Biochemist: A methionine at the start of a helix, right after a proline, marks this site on the regulatory subunit of the bacterial RuvABC resolvasome. The binder is a nanobody.

The target sequence is: MIGRLQGILLEKQPPEILLNVQGVGYELLLPMTSFYDLPEIGQETTLFTHLVVREDAHLLFGFAQKTDRTLFRELIKTNGVWA

The starting nanobody is: QVQLQESGGGLVQAGGSLRLSCTTSGRTSSIFAISWFRQAPGEEREFVGAIHRINGSTYYADSVKGRFTISRDNAKNTFYLQMNSLKTEDTAVYYCAADALSDESENGLTIYWGQGTQVTVSS

Predicted starting complex, target first:
Amino acid sequence: MIGRLQGILLEKQPPEILLNVQGVGYELLLPMTSFYDLPEIGQETTLFTHLVVREDAHLLFGFAQKTDRTLFRELIKTNGVWA
Amino acid sequence: QVQLQESGGGLVQAGGSLRLSCTTSGRTSSIFAISWFRQAPGEEREFVGAIHRINGSTYYADSVKGRFTISRDNAKNTFYLQMNSLKTEDTAVYYCAADALSDESENGLTIYWGQGTQVTVSS
């Protein structure tokens, strides 16, 4: 489980970013509430992460604040019981 | 899945005000956040602002801070963009979008778009 990444923001193409963590480029998907809270390209940022594993993909979601990830996990929990 | 319908666009004089509505339907309990974007002819879509559905926290682009306010009416599954002190530069098609749980995984987010509503600010 990847819970947190800190690195240099290399690219922004909503909803995606590329984050360089010591030479490893992580592609992350961000909700707009986190995406538009990012610093400028070239600046360091910290993202709290949630990994989604599918049969055909690994998707890494990123959140600017830990509280936003908590809201997302509450959303999953409420709707996961639905599904 | 989530459906979004914008309304309230129109023609307004500079300095005036206009309120846009974004009515959501479908699996509205899956919505994480609602965002507003705008697009002028020949330009890319520009983020305007956003609101978290659950706790109501809001975010705004620098170009609209102090002039635009996003709010919600939980009973109506409707989100609002109040636009004050309008300028000719605000002329665009305005879109609402939702970050919501994906129908396929239920544990990831995807984005759903409305059709857009035209706002024209005349001098």

Structural biologist: That methionine is target M32, and the site also takes in P31, T33, F61 and a helix carrying L71, F72 and L75. All structures and effects on binding here are computed, reflecting a prediction model's assessment of the interface rather than measurements.

Biochemist: What does S102P do in the binder's CDR3, where the serine has no steady target contact?

Structural biologist: Predicted affinity is about the same. Proline finds no partner either, and binder H52 loses its hydrogen bond to target D68 at no apparent cost. The starting design remains the running best.

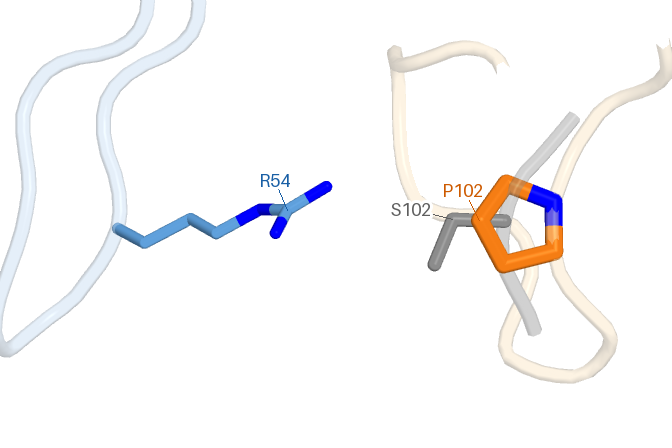
S102P near target R54, with the old side chain gray, the new one orange and target residues blue. The close-ups each come from a single predicted structure, whose polar contacts are dashed; only those that persist from model to model count as bonds in the text.

Biochemist: E106K reverses a CDR3 charge that has no steady partner on the target. Does it matter?

Structural biologist: Computed binding holds level. The lysine reaches target V81, but that contact seems to add little.

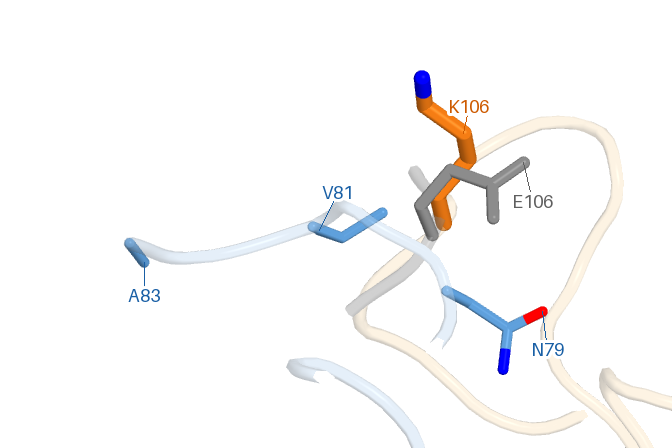
E106K with target N79, V81 and A83.

Biochemist: In CDR3, D99 rests against target P31 and hydrogen-bonds to the M32 backbone. What about D99G?

Structural biologist: Predicted affinity is far lower, and the binder cannot be placed reliably. Glycine has no side chain to accept that hydrogen bond, so an anchor is probably lost.

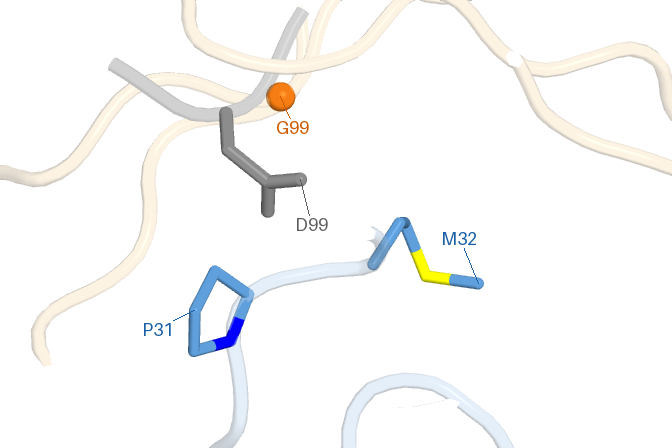
D99G with target P31 and M32.

Biochemist: L109, also in CDR3, sits against target P31, F61 and F72. How does L109P fare?

Structural biologist: Computed binding goes down sharply. Proline keeps those partners, but binder F32 loses target F63, and binder L101 loses target I76. Its constrained backbone may shift the surrounding packing.

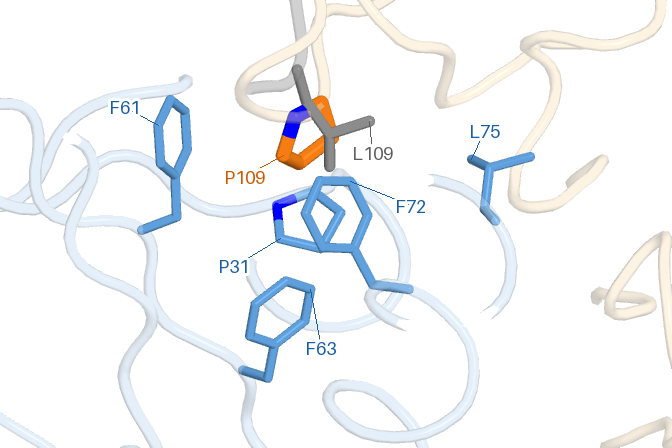
L109P among target P31, F61 and F72.

Biochemist: And S102W, putting a large ring in place of that unengaged serine?

Structural biologist: There is no real change in predicted affinity. Even tryptophan makes no lasting contact, suggesting that this side chain faces solvent.

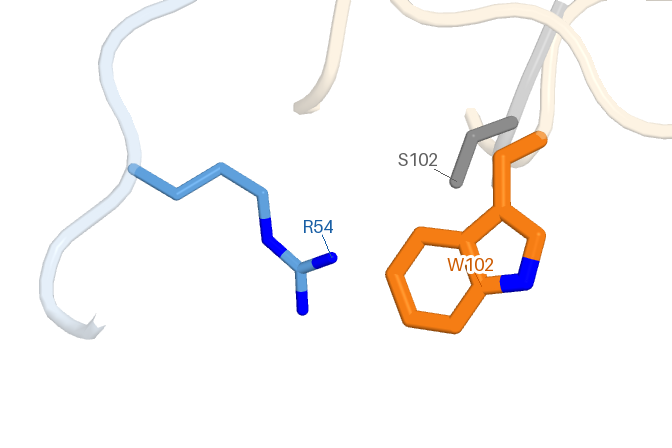
S102W near target R54.

Biochemist: What if L109D replaces the leucine beside target P31, F61 and F72?

Structural biologist: This candidate has much lower predicted affinity and no dependable docking. A carboxylate probably pays heavily for shedding water among nonpolar rings.

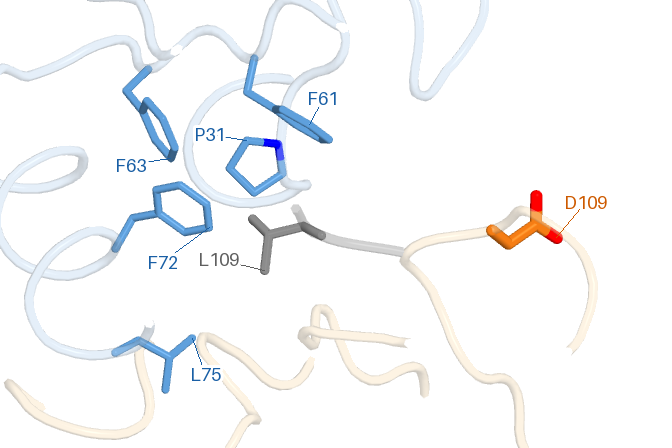
L109D, overlaid on the earlier pose, with target P31, F61 and F72.

Biochemist: L101 in CDR3 touches target L75, I76 and N79. What follows from L101V?

Structural biologist: Computed binding goes down. Valine touches target F72 and L75 but no longer I76 or N79, so leucine's extra reach appears useful.

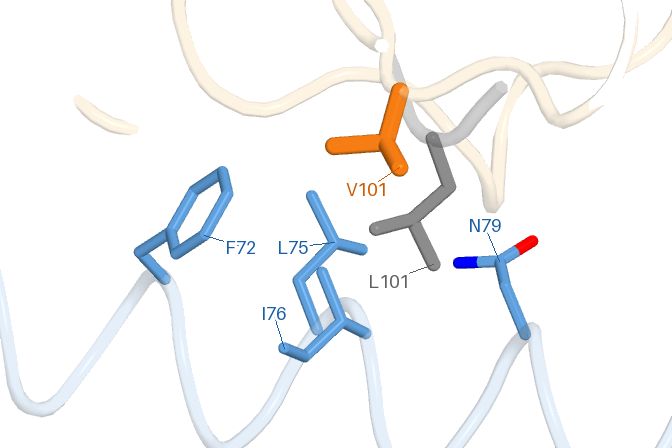
L101V with target F72, L75, I76 and N79.

Biochemist: A50 in CDR2 only grazes target T33. What does A50I do?

Structural biologist: It sends computed binding far down and leaves the binder's placement uncertain. There may be too little room for a branched side chain.

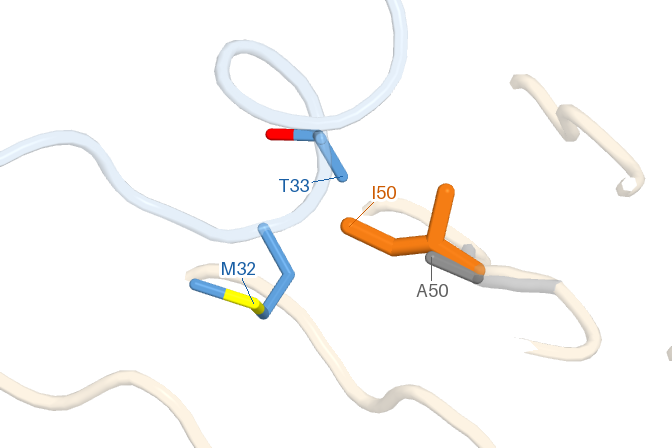
A50I, overlaid on the earlier pose, with target M32 and T33.

Biochemist: One candidate combines R53I in CDR2 with N107F and L109W in CDR3. The arginine brushes target L75, the asparagine meets V52 and I76, and the leucine meets P31, F61 and F72. The result?

Structural biologist: Predicted affinity is lower. Isoleucine has no steady contact, phenylalanine lies against target E16 and L29, and tryptophan keeps leucine's partners. Binder S29 also loses a hydrogen bond to target N79. No single substitution can be blamed.

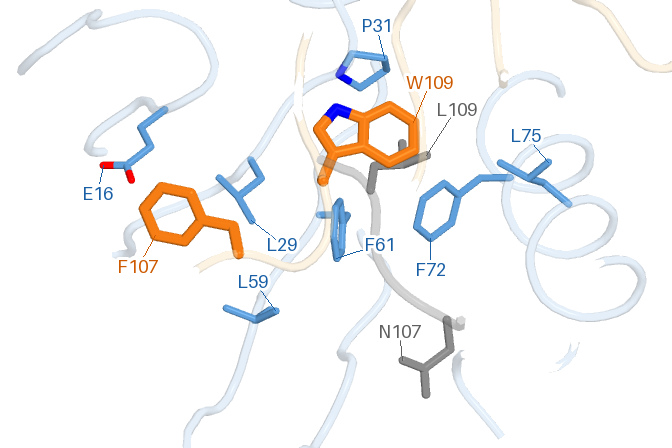
L109W and N107F with target E16, L29, P31, F61 and F72.

Biochemist: What about S35L in CDR1 with H52L and Y59H in CDR2? The serine skims target M32, both rings touch T33, and the histidine also meets L71 and hydrogen-bonds to D68.

Structural biologist: Computed binding goes down steeply, with no trustworthy complex. Crowding or lost polar contacts could contribute, though the bond to target D68 also disappears with S102P without an evident penalty.

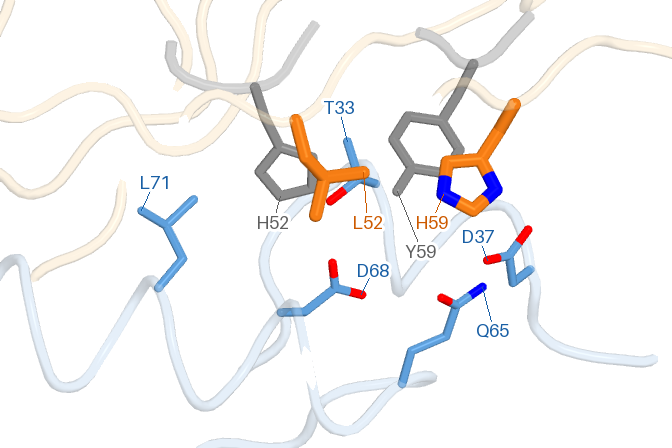
H52L and Y59H with target T33, D68 and L71.

Biochemist: Take R27S and S30A in CDR1, plus S102Y. Both CDR1 residues lightly touch target N79, binder S30 also skims target L75, and binder S102 is free.

Structural biologist: Together they give far lower predicted affinity. The new serine has no steady partner, alanine keeps the light contacts, and tyrosine brushes target W82. Binder F32 and L101 lose target F63 and N79 respectively, but these modest shifts hardly explain so large a drop.

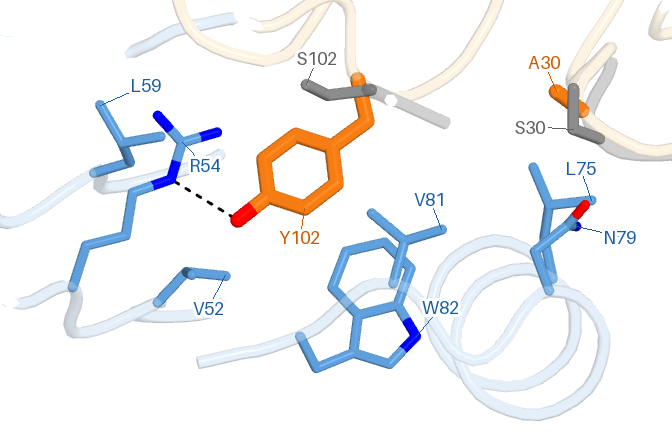
S30A and S102Y with target L75, N79 and W82.

Biochemist: I54 in CDR2 leans on target L71. How does I54F compare?

Structural biologist: Computed binding goes down a long way. The ring still meets target L71, so the contacts leave this unexplained; its shape may fit poorly.

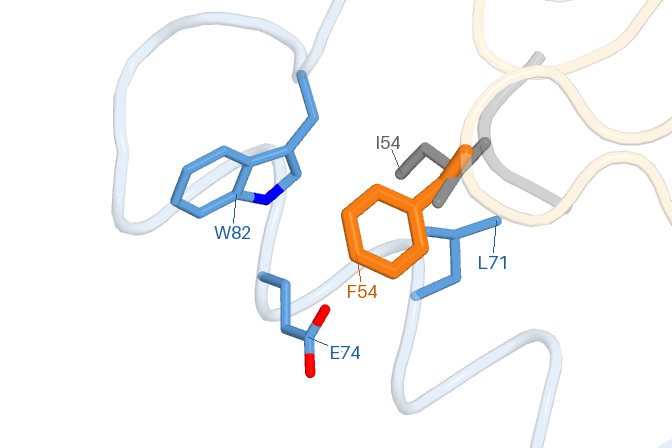
I54F with target L71, E74 and W82.

Biochemist: S105 in CDR3 just reaches target R54. What happens with S105I?

Structural biologist: Predicted affinity is higher. Isoleucine settles against target R54 and L59, although binder H52 loses contact with target D68. Covering leucine and the nonpolar stretch of arginine plausibly supplies the gain. This candidate becomes the running best.

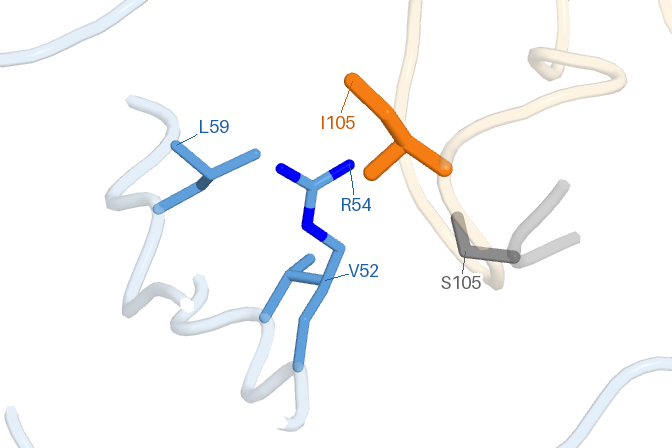
S105I with target V52, R54 and L59.

Biochemist: With S105I carried forward, binder L109 touches target P31, F61, F63 and F72. What about L109I?

Structural biologist: Predicted affinity is much lower. Isoleucine retains the phenylalanines but loses target P31, while binder H52 loses a hydrogen bond to target T33. The site seems to need leucine's shape as well as its hydrophobicity.

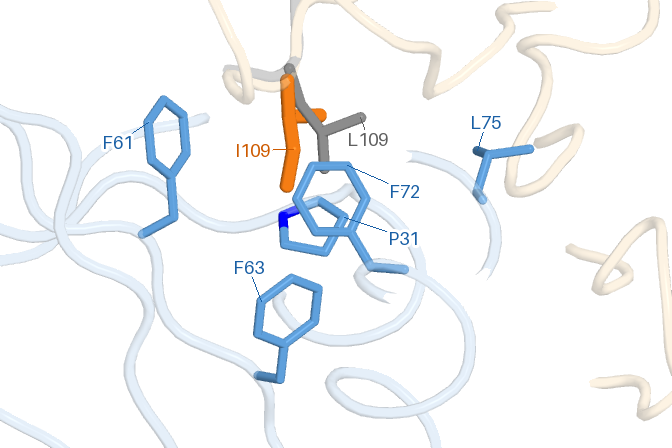
L109I among target P31, F61, F63 and F72.

Biochemist: In CDR1, S29 hydrogen-bonds to target N79, S30 grazes target L75 and N79, and F32 nestles among target P31, F63, D68, L71, F72 and L75. What do S29D, S30A and F32I do together?

Structural biologist: Computed binding goes down. Aspartate keeps only the backbone hydrogen bond, alanine retains the light contacts, and isoleucine reaches just target P31 and F72. Losing the ring's broad coverage is a plausible cause, but it is not isolated.

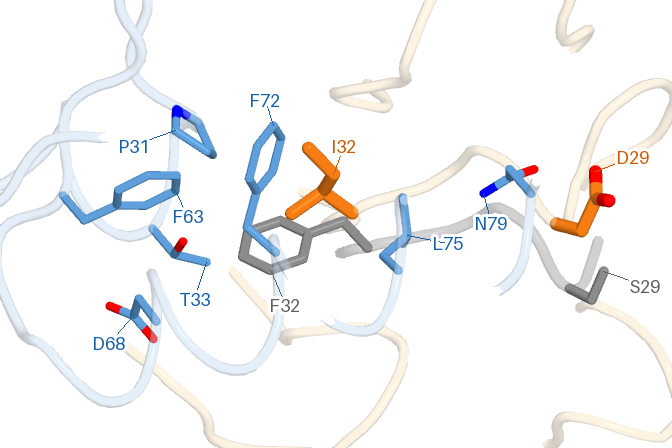
F32I and S29D with target P31, F63, F72, L75 and N79.

Biochemist: And S30R, I54L and D99F? The serine skims target L75 and N79, the isoleucine now meets L71 and L75, and the aspartate contacts P31 and the M32 backbone.

Structural biologist: Far lower predicted affinity results, without a reliable arrangement of the chains. Phenylalanine cannot make aspartate's hydrogen bond, which echoes D99G, though the other substitutions may contribute.

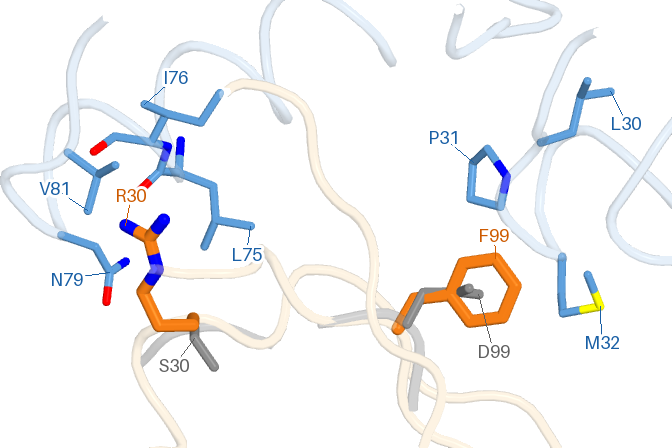
D99F and S30R, overlaid on the earlier pose, with target P31, M32, L75 and N79.

Biochemist: Consider A33Y and S35Y in CDR1 with A50D in CDR2. Both alanines brush target T33, and the serine rests on M32.

Structural biologist: Computed binding goes down heavily. Yet binder Y33 hydrogen-bonds to target D68, binder Y35 to the target M32 and T33 backbone, and binder D50 to target T33. Binder H52 loses target T33 and framework F37 loses target Y36, so the added bulk may displace existing contacts.

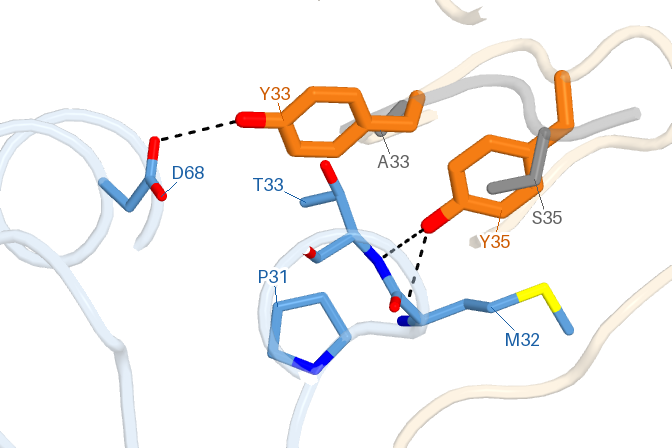
S35Y and A33Y with target M32, T33 and D68.

Biochemist: I111 in CDR3 lies against target M32. What comes of I111F?

Structural biologist: Predicted affinity is lower. The ring keeps that contact, but binder L109 loses target F61, suggesting that the larger side chain disturbs its neighbor.

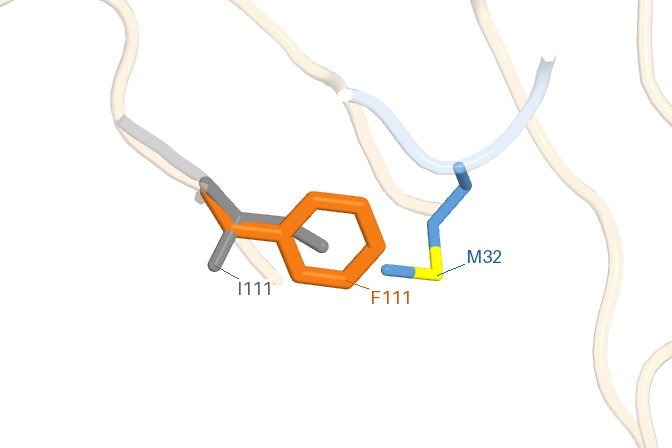
I111F beside target M32.

Biochemist: What about A33D in CDR1 with D103A and N107K in CDR3? The original alanine grazes target T33, the aspartate has no steady partner, and the asparagine touches target I76.

Structural biologist: Computed binding goes up. Binder D33 hydrogen-bonds to both the backbone and side chain of target T33, while the new alanine and lysine only brush target V81 and L29 respectively. Binder H52 trades its bond to target T33 for one to D68. Aspartate suits the free backbone NH groups at a helix's start, which may explain the gain, but its share is not isolated. All three substitutions join the running best.

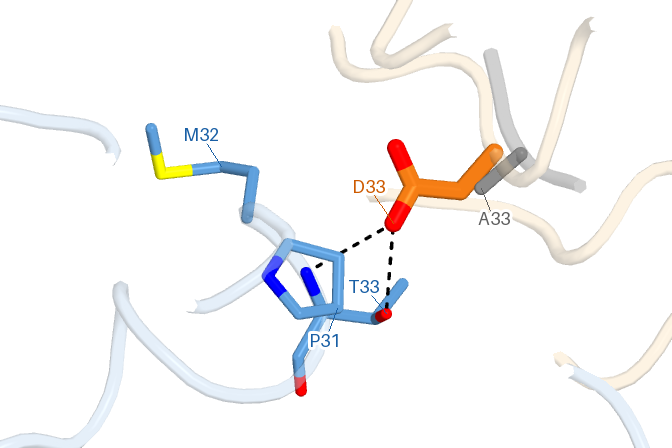
A33D with target P31, M32 and T33.

Biochemist: Which design is best overall?

Structural biologist: The one carrying A33D, D103A, S105I and N107K. Its predicted affinity is far higher than the starting nanobody's, and its interface is modelled with confidence.

Its sequence is: QVQLQESGGGLVQAGGSLRLSCTTSGRTSSIFDISWFRQAPGEEREFVGAIHRINGSTYYADSVKGRFTISRDNAKNTFYLQMNSLKTEDTAVYYCAADALSAEIEKGLTIYWGQGTQVTVSS

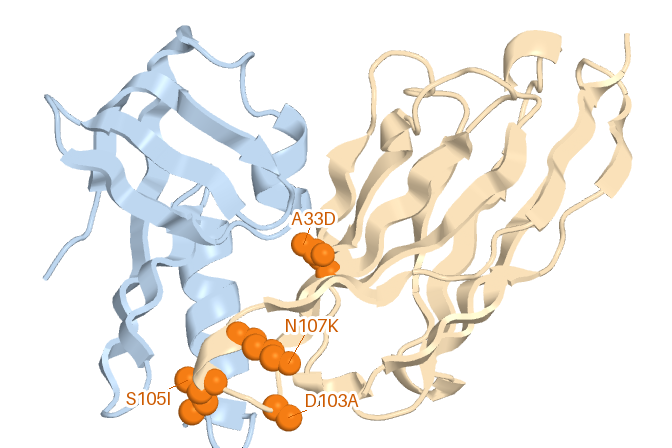
The final complex, with the target pale blue, the binder pale orange and side chains that differ from the start as orange spheres.

Biochemist: So what does this target want from a binder?

Structural biologist: The predictions favor compact hydrogen-bond acceptors at the start of the target's M32 helix: binder D99 for the M32 backbone and, on less direct evidence, binder D33 for target T33.

They also favor closely fitted nonpolar side chains. That means leucine at binder 109 against target P31 and F61, leucine at 101 along target L75 and I76, isoleucine at 54 and 111, and probably phenylalanine at 32. Isoleucine at binder 105 adds packing, against target R54, V81 and W82 in the final complex. Binder 102 and 106 tolerate the single substitutions tried.

The predictions argue against removing binder D99, shortening L101, putting charge or even a different hydrophobic shape at 109, and adding bulk at 50, 54 or 111. Extra hydrogen bonds seem not to help when the side chains making them displace existing packing.